# Tuning a nanobody against an HPt domain

The target was an HPt domain-containing protein from unclassified Gammaproteobacteria, represented by this sequence: MINLNYLKTIFGDDQKEINEFLNLFVNSAQKSVQEIEQATQNKNVRLLKFQLHKLKGSAGNSGFVKLADVCQQAEDHIEQQDWTLIARDCLEIKNYILRLENEVAKKSIACS

The starting nanobody had this sequence: EVQLVESGGGLVQAGGSLRLSCVASGIDIEDNLMAWYRQPPGNERDWVATIFRRKTAYADSVKGRFTVSRDNAKNTLYLQMNSLEPEDTATYYCWDFLDQIWGQGTLVTVSS

Structure prediction before any mutation:
Amino acid sequence: MINLNYLKTIFGDDQKEINEFLNLFVNSAQKSVQEIEQATQNKNVRLLKFQLHKLKGSAGNSGFVKLADVCQQAEDHIEQQDWTLIARDCLEIKNYILRLENEVAKKSIACS
Amino acid sequence: EVQLVESGGGLVQAGGSLRLSCVASGIDIEDNLMAWYRQPPGNERDWVATIFRRKTAYADSVKGRFTVSRDNAKNTLYLQMNSLEPEDTATYYCWDFLDQIWGQGTLVTVSS
């Protein structure tokens, strides 16, 4: 869920600019998901931590608190070296971004 | 490698003006959300101004006195500071949304 108070601070009620910003975030997050998937498959801990930290930051700064929490959860599971839970977390992150992409596209078209 | 390098800080008399620059490398600032923050001595970093595409936003304490802008050809973010006050004394930081990185900071000291 988007924290509208944060976006209102920067953009006011300019829904067009808010939607353009959300597209920027989604596009960046999709690239991060690709890197996270590759790092998880290769068990590349350093790259995985880097991408999760970056995504957690951008999600938190965009008001996507739940996504940031899943990123933190994934980082915690890396410390436990539980690759089953890491893979599950990464799938949850991917699915969140896919749903968000769809929601952003609907709002762009609907201009609500 | 992504880097943000601030410059233009210094000592200025109250009522004076100063222009800060932030040169970005390793990324393009054109489609990014870019921001200025400041950290007064002994305090937390405070948001100052944001620019994304054609939208700008300012903290209440600087509205009407500060202007954020960018030169996409030079990949440089600017902060024009007018009517400076002693409480504007701080280290000023450039920040980018996409990579979640900070510059090293540039010190602005405003004397009475």

The site was mostly helical. Target residues Ile10, Phe11, Phe21, Leu24 and Phe25 formed a hydrophobic patch, bordered by acidic Asp14, Glu17 and Glu20 and by a stretch carrying Lys54, Gly57, Ser58, Asn61 and Ser62. The nanobody met it through its binding loops, chiefly CDR2 and CDR3.

Numbering runs sequentially along each chain and follows no antibody scheme. All structures and binding effects here were predicted by a model, and experiments might show something different.

## The charged rim

Design 1 changed Arg54 to Thr in CDR2 and Asp99 to Glu in CDR3. Its predicted affinity was far higher than that of the start, and it became the running best. Binder position 54 had no stable target contact before or after, and Glu99 kept the salt bridge to target Lys54. Binder Arg53, however, gained a salt bridge to target Glu17. The longer acid may have reached the lysine more comfortably, or removing an adjacent positive charge may have let Arg53 settle.

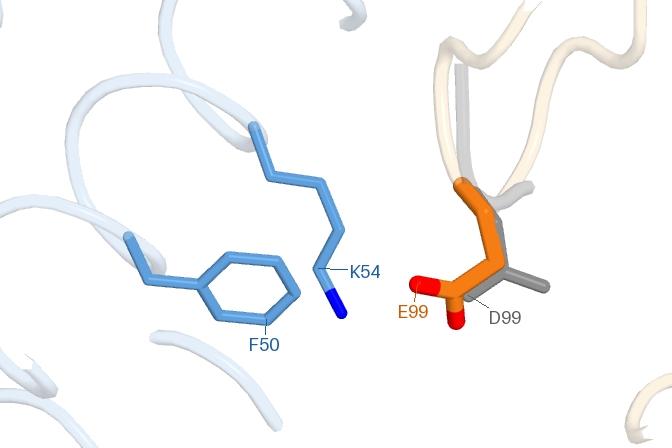
Asp99 to Glu is shown near target Phe50 and Lys54, with the old side chain in gray, the new one in orange and target residues in blue. Only one of the repeated predictions is pictured each time, with dashes for its possible hydrogen bonds; the description keeps to bonds found in a majority of the models.

## The hydrophobic patch and its borders

Design 2 changed Phe52 to Ile in CDR2 and Leu98 to Thr in CDR3. It scored far below the running best. Phe52 had rested against target Phe11, Glu20 and Phe21, and Leu98 against target Leu24. The variant could not be placed reliably, so its contacts were unknown, but both mutations reduced the nonpolar surface available to cover the patch.

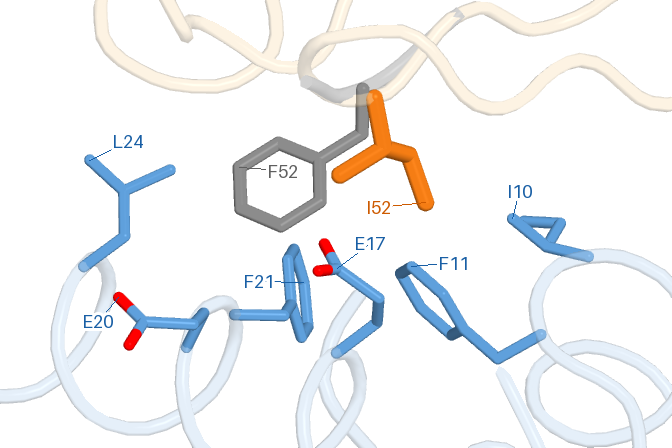
Phe52 to Ile is laid onto the earlier design's pose, near target Phe11, Glu20, Phe21 and Leu24.

Design 3 paired Leu33 to Ile in CDR1 with Phe97 to Tyr in CDR3. The predicted effect was strongly negative. Ile33 kept the contact with target Phe21 and added Ile10 and Phe11. Phe97 had nestled among target Phe21, Leu24, Phe25, Ser58 and Asn61; Tyr97 exchanged Leu24 and Phe25 for target Tyr6 and Leu7 and hydrogen-bonded to Ser62 and the Ser58 backbone. Binder Arg53 also lost its bridge to target Glu17. Accommodating the new side chains may have shifted the interface at a cost that the added contacts did not repay.

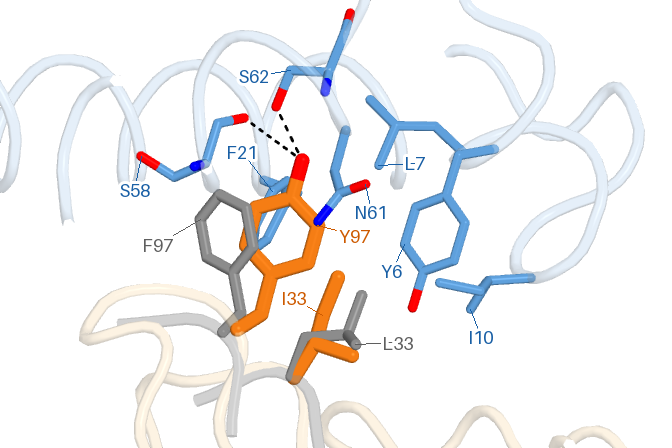
Phe97 to Tyr and Leu33 to Ile appear with target Tyr6, Leu7, Ile10, Phe21, Ser58 and Ser62.

Design 4 combined Phe52 to His with Phe97 to Tyr. It underperformed the running best in silico by a wide margin. Both phenylalanines had contacted target Phe21, and no dependable pose emerged for their replacements. Although both new side chains were aromatic, their greater polarity plausibly suited the patch poorly.

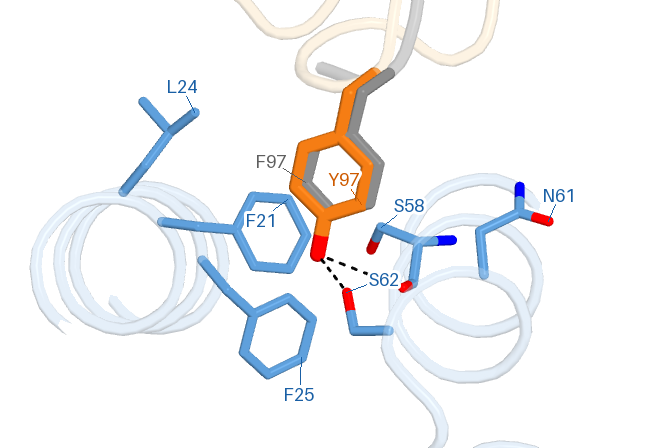
Phe97 to Tyr is shown among target Phe21, Leu24, Phe25, Ser58, Asn61 and Ser62.

Design 5 changed Phe52 to Val and Glu99 to Ser, a pair predicted to diminish binding greatly. Its placement was uncertain. Valine was probably too short to span target Phe11 and Phe21 as the ring had, and neutral serine could not retain the salt bridge to target Lys54. Either loss could have contributed.

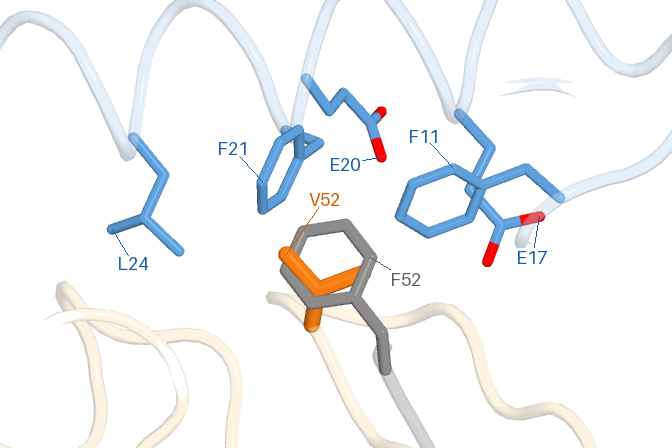
Phe52 to Val appears beside target Phe11, Glu17, Glu20, Phe21 and Leu24.

Design 6 changed Asn32 to Ser in CDR1 and Gln100 to Lys in CDR3. Predicted affinity was much lower. Asn32 had only grazed target Leu24, whereas Gln100 had lain against target Gly57 and Ser58 and hydrogen-bonded to Asn61. Replacing that amide with a positive charge near target Lys54 seemed the likelier problem, though there was no trustworthy pose to check.

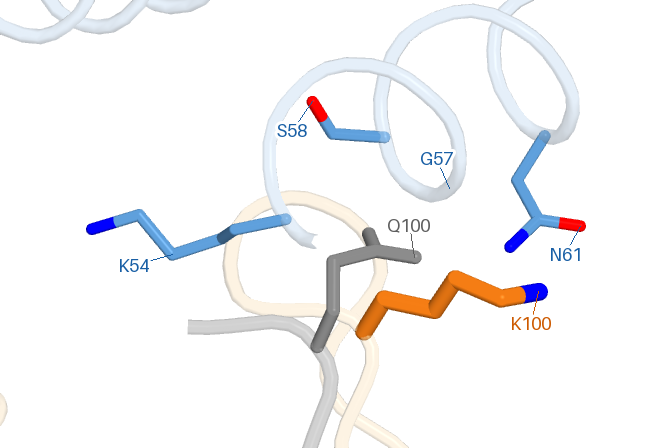
Gln100 to Lys is shown with target Lys54, Gly57, Ser58 and Asn61.

Design 7 carried Arg53 to Gly in CDR2 and Leu98 to Ile, and it scored far below the running best. Ile98 preserved the contact with target Leu24. Arg53 had formed salt bridges to target Glu17 and Glu20, despite the nearby positive charge of target Lys16, while Gly53 merely brushed Glu17. The lost charge pairing offered the simplest explanation.

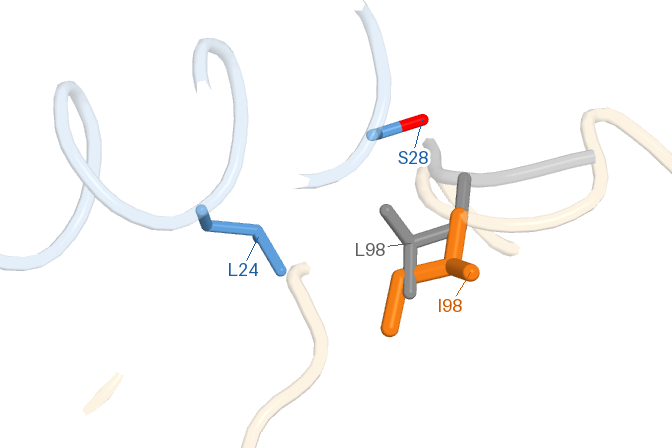
Leu98 to Ile appears next to target Leu24 and Ser28.

Design 8 changed Asp31 to Met and Leu33 to Val, both in CDR1. The predicted effect was large and negative. Asp31 had scarcely reached target Leu24, and Leu33 had leaned on target Phe21. Shorter, beta-branched valine may have fitted poorly there, but the modelled complex was too uncertain to show it.

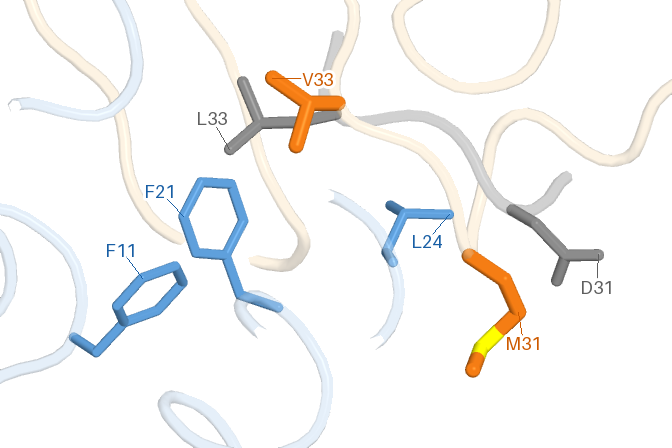
Leu33 to Val and Asp31 to Met are shown with target Phe11, Phe21 and Leu24.

Design 9 joined Phe52 to Met with Phe97 to Tyr and heavily underperformed the running best in silico. Met52 retained the old contacts and added target Glu17, but binder Arg53 lost its bridge to that glutamate. Tyr97 again hydrogen-bonded to target Ser62 and the Ser58 backbone while giving up Leu24 and Phe25, as well as Asn61. Polar bonds appeared to be a poor exchange for the original fit, although methionine may have shared the blame.

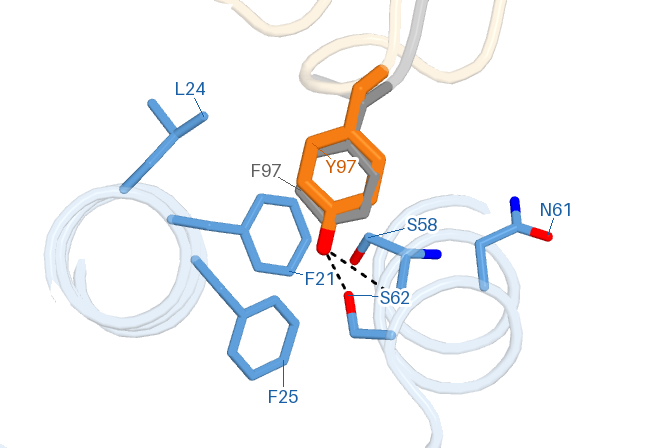
Phe97 to Tyr is drawn against target Phe21, Leu24, Phe25, Ser58, Asn61 and Ser62.

## The edge around target Ile10 and Glu17

Design 10 changed Lys55 to Phe and Ala57 to Arg, both in CDR2. It scored above the running best and replaced it. Lys55 had contacted target Phe11 and formed a salt bridge with Asp14; Phe55 gave up the bridge and covered target Ile10, Phe11 and Glu17. Arg57 kept alanine's contact with target Ile10 and added hydrogen bonds to the backbone of Thr9 and Ile10, while binder Thr50 lost touch with Ile10. Broader packing, backbone bonding or both apparently outweighed the losses.

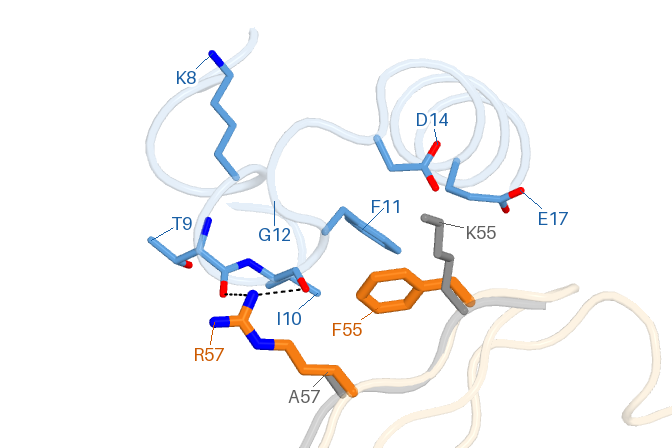
Lys55 to Phe and Ala57 to Arg appear with target Thr9, Ile10, Phe11, Asp14 and Glu17.

Design 11 changed Asp31 to Gly in CDR1 and Thr50 to Leu in CDR2. The pair was predicted to boost binding and was carried forward in the new running best. Gly31, like the aspartate, only skimmed target Leu24. Leu50 just reached target Ile10, where threonine had no longer made a lasting contact. These marginal contacts did not explain the gain.

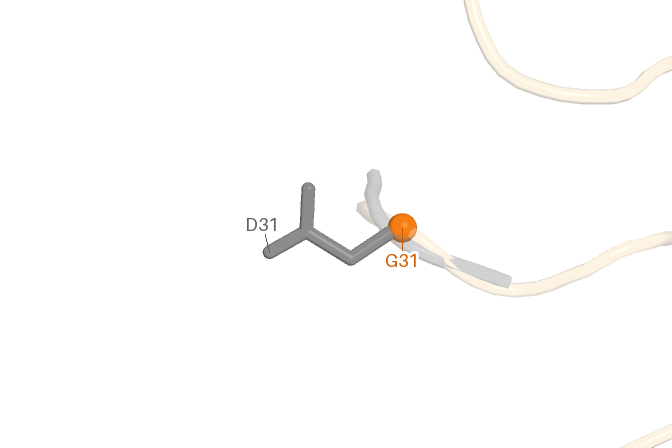
Asp31 to Gly is shown with no target residue close enough to be drawn.

Design 12 changed Arg53 to Gln and Phe55 to Glu. Its predicted affinity was far lower than that of the running best. No reliable binding geometry was found, but the mutations removed the positive partner of target Glu17 and Glu20 and put an acid where a ring had touched Glu17. Charge repulsion was therefore a reasonable suspect.

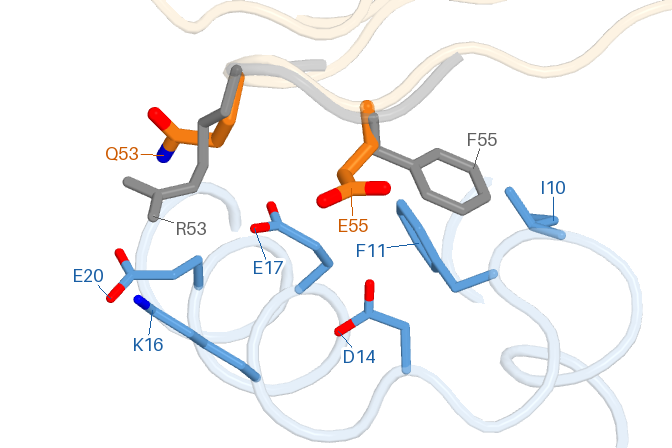
Arg53 to Gln and Phe55 to Glu are laid onto the earlier design's pose, near target Phe11, Asp14, Glu17 and Glu20.

Design 13 combined Phe55 to Ala with Glu99 to Tyr, and the predicted effect was strongly negative. Ala55 still touched target Glu17 but no longer reached Ile10 or Phe11. Tyr99 lay against target Phe50 and Lys54, with no charge to sustain the salt bridge. The new aromatic contact seemingly could not offset what was removed.

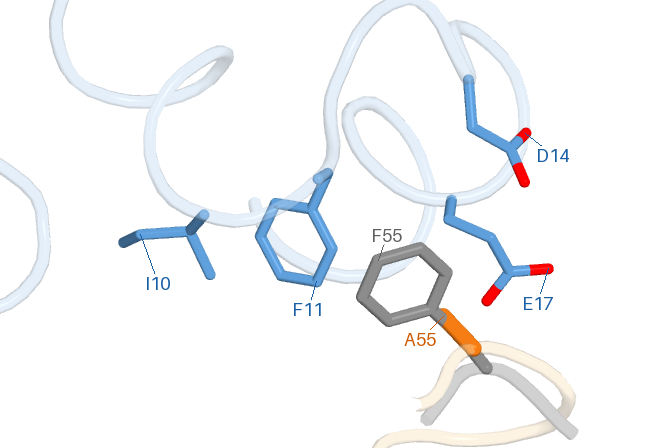
Phe55 to Ala appears beside target Ile10, Phe11, Asp14 and Glu17.

Design 14 paired Phe55 to Ala with Phe97 to Met. It scored far below the running best. Ala55 again lost target Ile10 and Phe11, and Met97 held target Phe21, Ser58 and Asn61 but lost Leu24 and Phe25. Target Glu17 gained a hydrogen bond from binder Thr54 while losing its bridge to Arg53. Thinner coverage of both ends of the hydrophobic patch probably mattered.

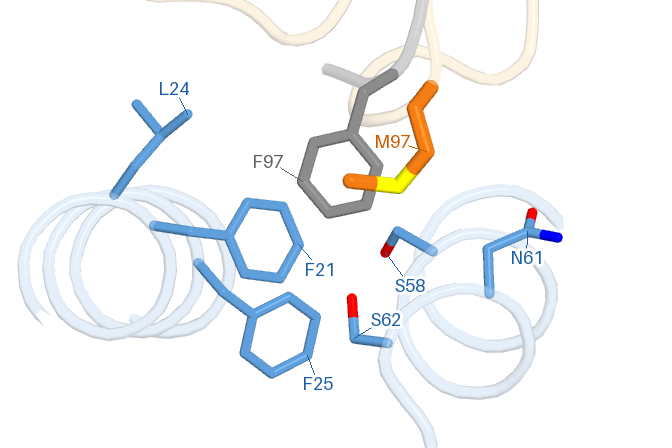
Phe97 to Met is shown among target Phe21, Leu24, Phe25, Ser58 and Asn61.

Design 15 changed Arg53 to Gly and Phe55 to Lys and was predicted to diminish binding sharply. Gly53 made no persistent contact, leaving target Glu17 and Glu20 without their arginine partner. Lys55 touched only target Glu17 and did not recover its original bridge to Asp14. A positive charge two positions along thus seemed no substitute for Arg53, at least when the ring was also lost.

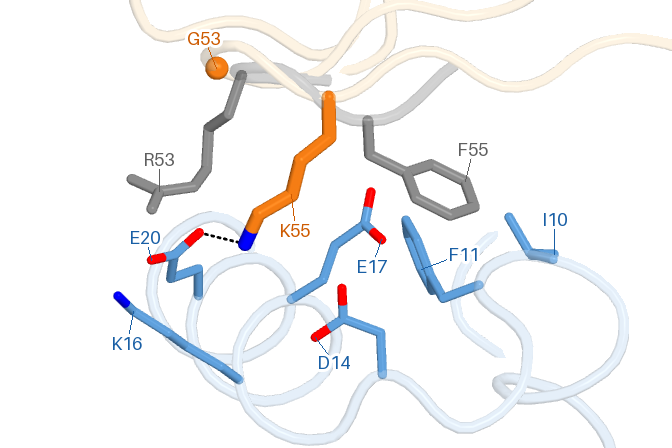
Phe55 to Lys and Arg53 to Gly appear with target Ile10, Phe11, Asp14, Glu17 and Glu20.

Design 16, with Phe55 to Leu and Arg57 to Asp, underperformed the running best in silico. Leu55 retained target Phe11 but lost Ile10 and Glu17. Asp57 hardly reached target Ile10 and lacked arginine's hydrogen bond to the Thr9 backbone. The shorter side chains presumably held this edge less completely.

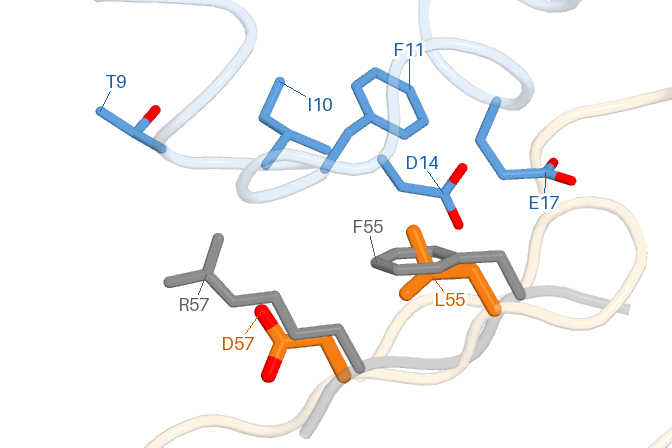
Phe55 to Leu and Arg57 to Asp are shown near target Thr9, Ile10, Phe11 and Glu17.

## The helix around target Ser58

Design 17 changed Arg57 to Met and Gln100 to Ser. Predicted affinity was much lower. In the running best, Gln100 lay along target Lys54, Gly57 and Ser58 and hydrogen-bonded to Asn61 and the Ser58 backbone. Serine was probably too short to do the same, and methionine's side chain could not donate a hydrogen bond to target Thr9. The variant's own contacts remained unresolved.

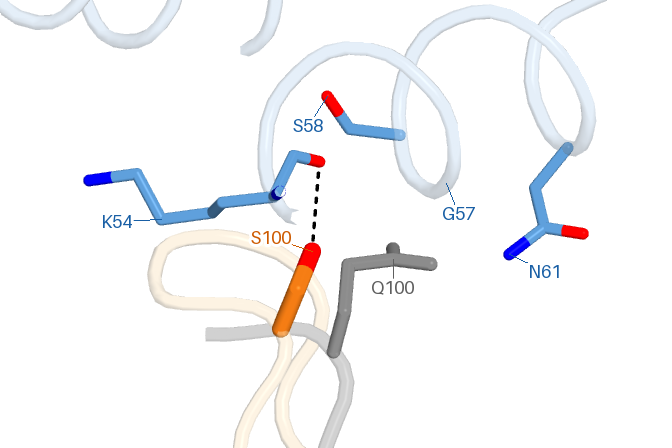
Gln100 to Ser appears with target Lys54, Gly57, Ser58 and Asn61.

Design 18 applied Leu33 to Ile and Phe97 to Tyr to the updated running best, and it scored far below that design. Ile33 simply kept target Phe21. Tyr97 retained target Phe21, Leu24 and Ser58 and hydrogen-bonded to Ser62, but lost Phe25 and Asn61. Every replacement of Phe97 that could be placed had lost target Phe25, suggesting that this contact mattered, although none was tested alone.

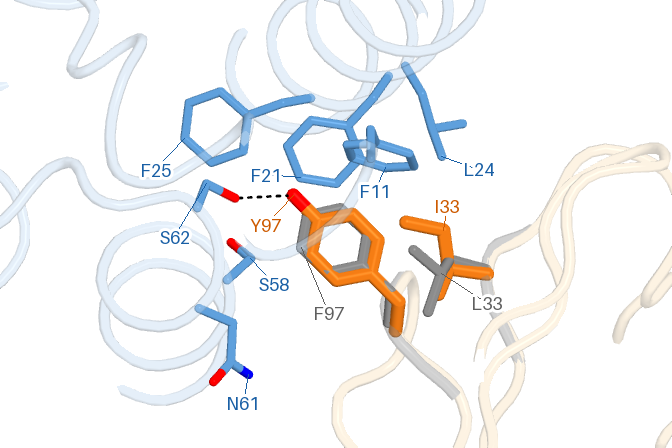
Phe97 to Tyr and Leu33 to Ile are drawn with target Phe11, Phe21, Leu24, Phe25, Asn61 and Ser62.

## The face around target Glu17 and Phe21

Design 19 changed Leu33 to Gln and Phe55 to Thr. Its predicted affinity was about the same, and the running best was retained. Gln33 kept the contact with target Phe21. Thr55 lost target Ile10 but still touched Phe11, and both it and the backbone of binder Thr54 hydrogen-bonded to target Glu17. Binder Leu50 also settled against target Ile10, and Phe52 against target Leu24. These gains may have compensated for the missing ring.

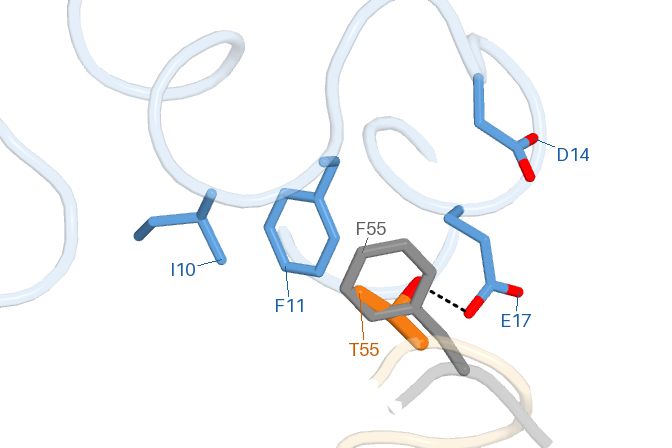
Phe55 to Thr is shown beside target Ile10, Phe11, Asp14 and Glu17.

## The whole interface

Design 11 was the overall best, with predicted affinity far higher than the start. It carried Asp31 to Gly, Thr50 to Leu, Arg54 to Thr, Lys55 to Phe, Ala57 to Arg and Asp99 to Glu.

Its sequence was: EVQLVESGGGLVQAGGSLRLSCVASGIDIEGNLMAWYRQPPGNERDWVALIFRTFTRYADSVKGRFTVSRDNAKNTLYLQMNSLEPEDTATYYCWDFLEQIWGQGTLVTVSS

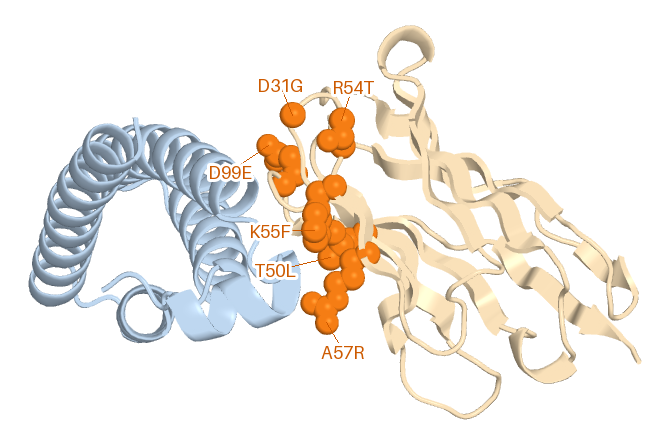
The final complex is shown with the target in pale blue, the binder in pale orange and the side chains that differ from the start as orange spheres.

Because mutations came in pairs, preferences at single positions remained inferences. At the center, the predictions favored binder Phe52 and Phe97 covering target Phe11, Phe21, Leu24 and Phe25, supported by Leu33 and Leu98. Designs with smaller, more flexible or more polar replacements for either ring all scored far lower. So did those with beta-branched residues at binder position 33, whereas glutamine there was tolerated alongside Thr55.

Around that center, the predictions favored long polar side chains with matching partners: Arg53 for target Glu17 and Glu20, Glu99 for target Lys54, Arg57 for the target Thr9 backbone, and Gln100 for target Ser58 and Asn61. Binder Trp95 also touched that asparagine but was never varied. Binder position 55 appeared to need contact with target Phe11 together with either broad packing, as from phenylalanine, or hydrogen bonding to target Glu17, as from threonine. The changes to avoid, by these predictions, were removing the charges of Arg53 and Glu99, adding acids beside the target's acidic edge, and trading the central phenylalanines' packing for extra hydrogen bonds.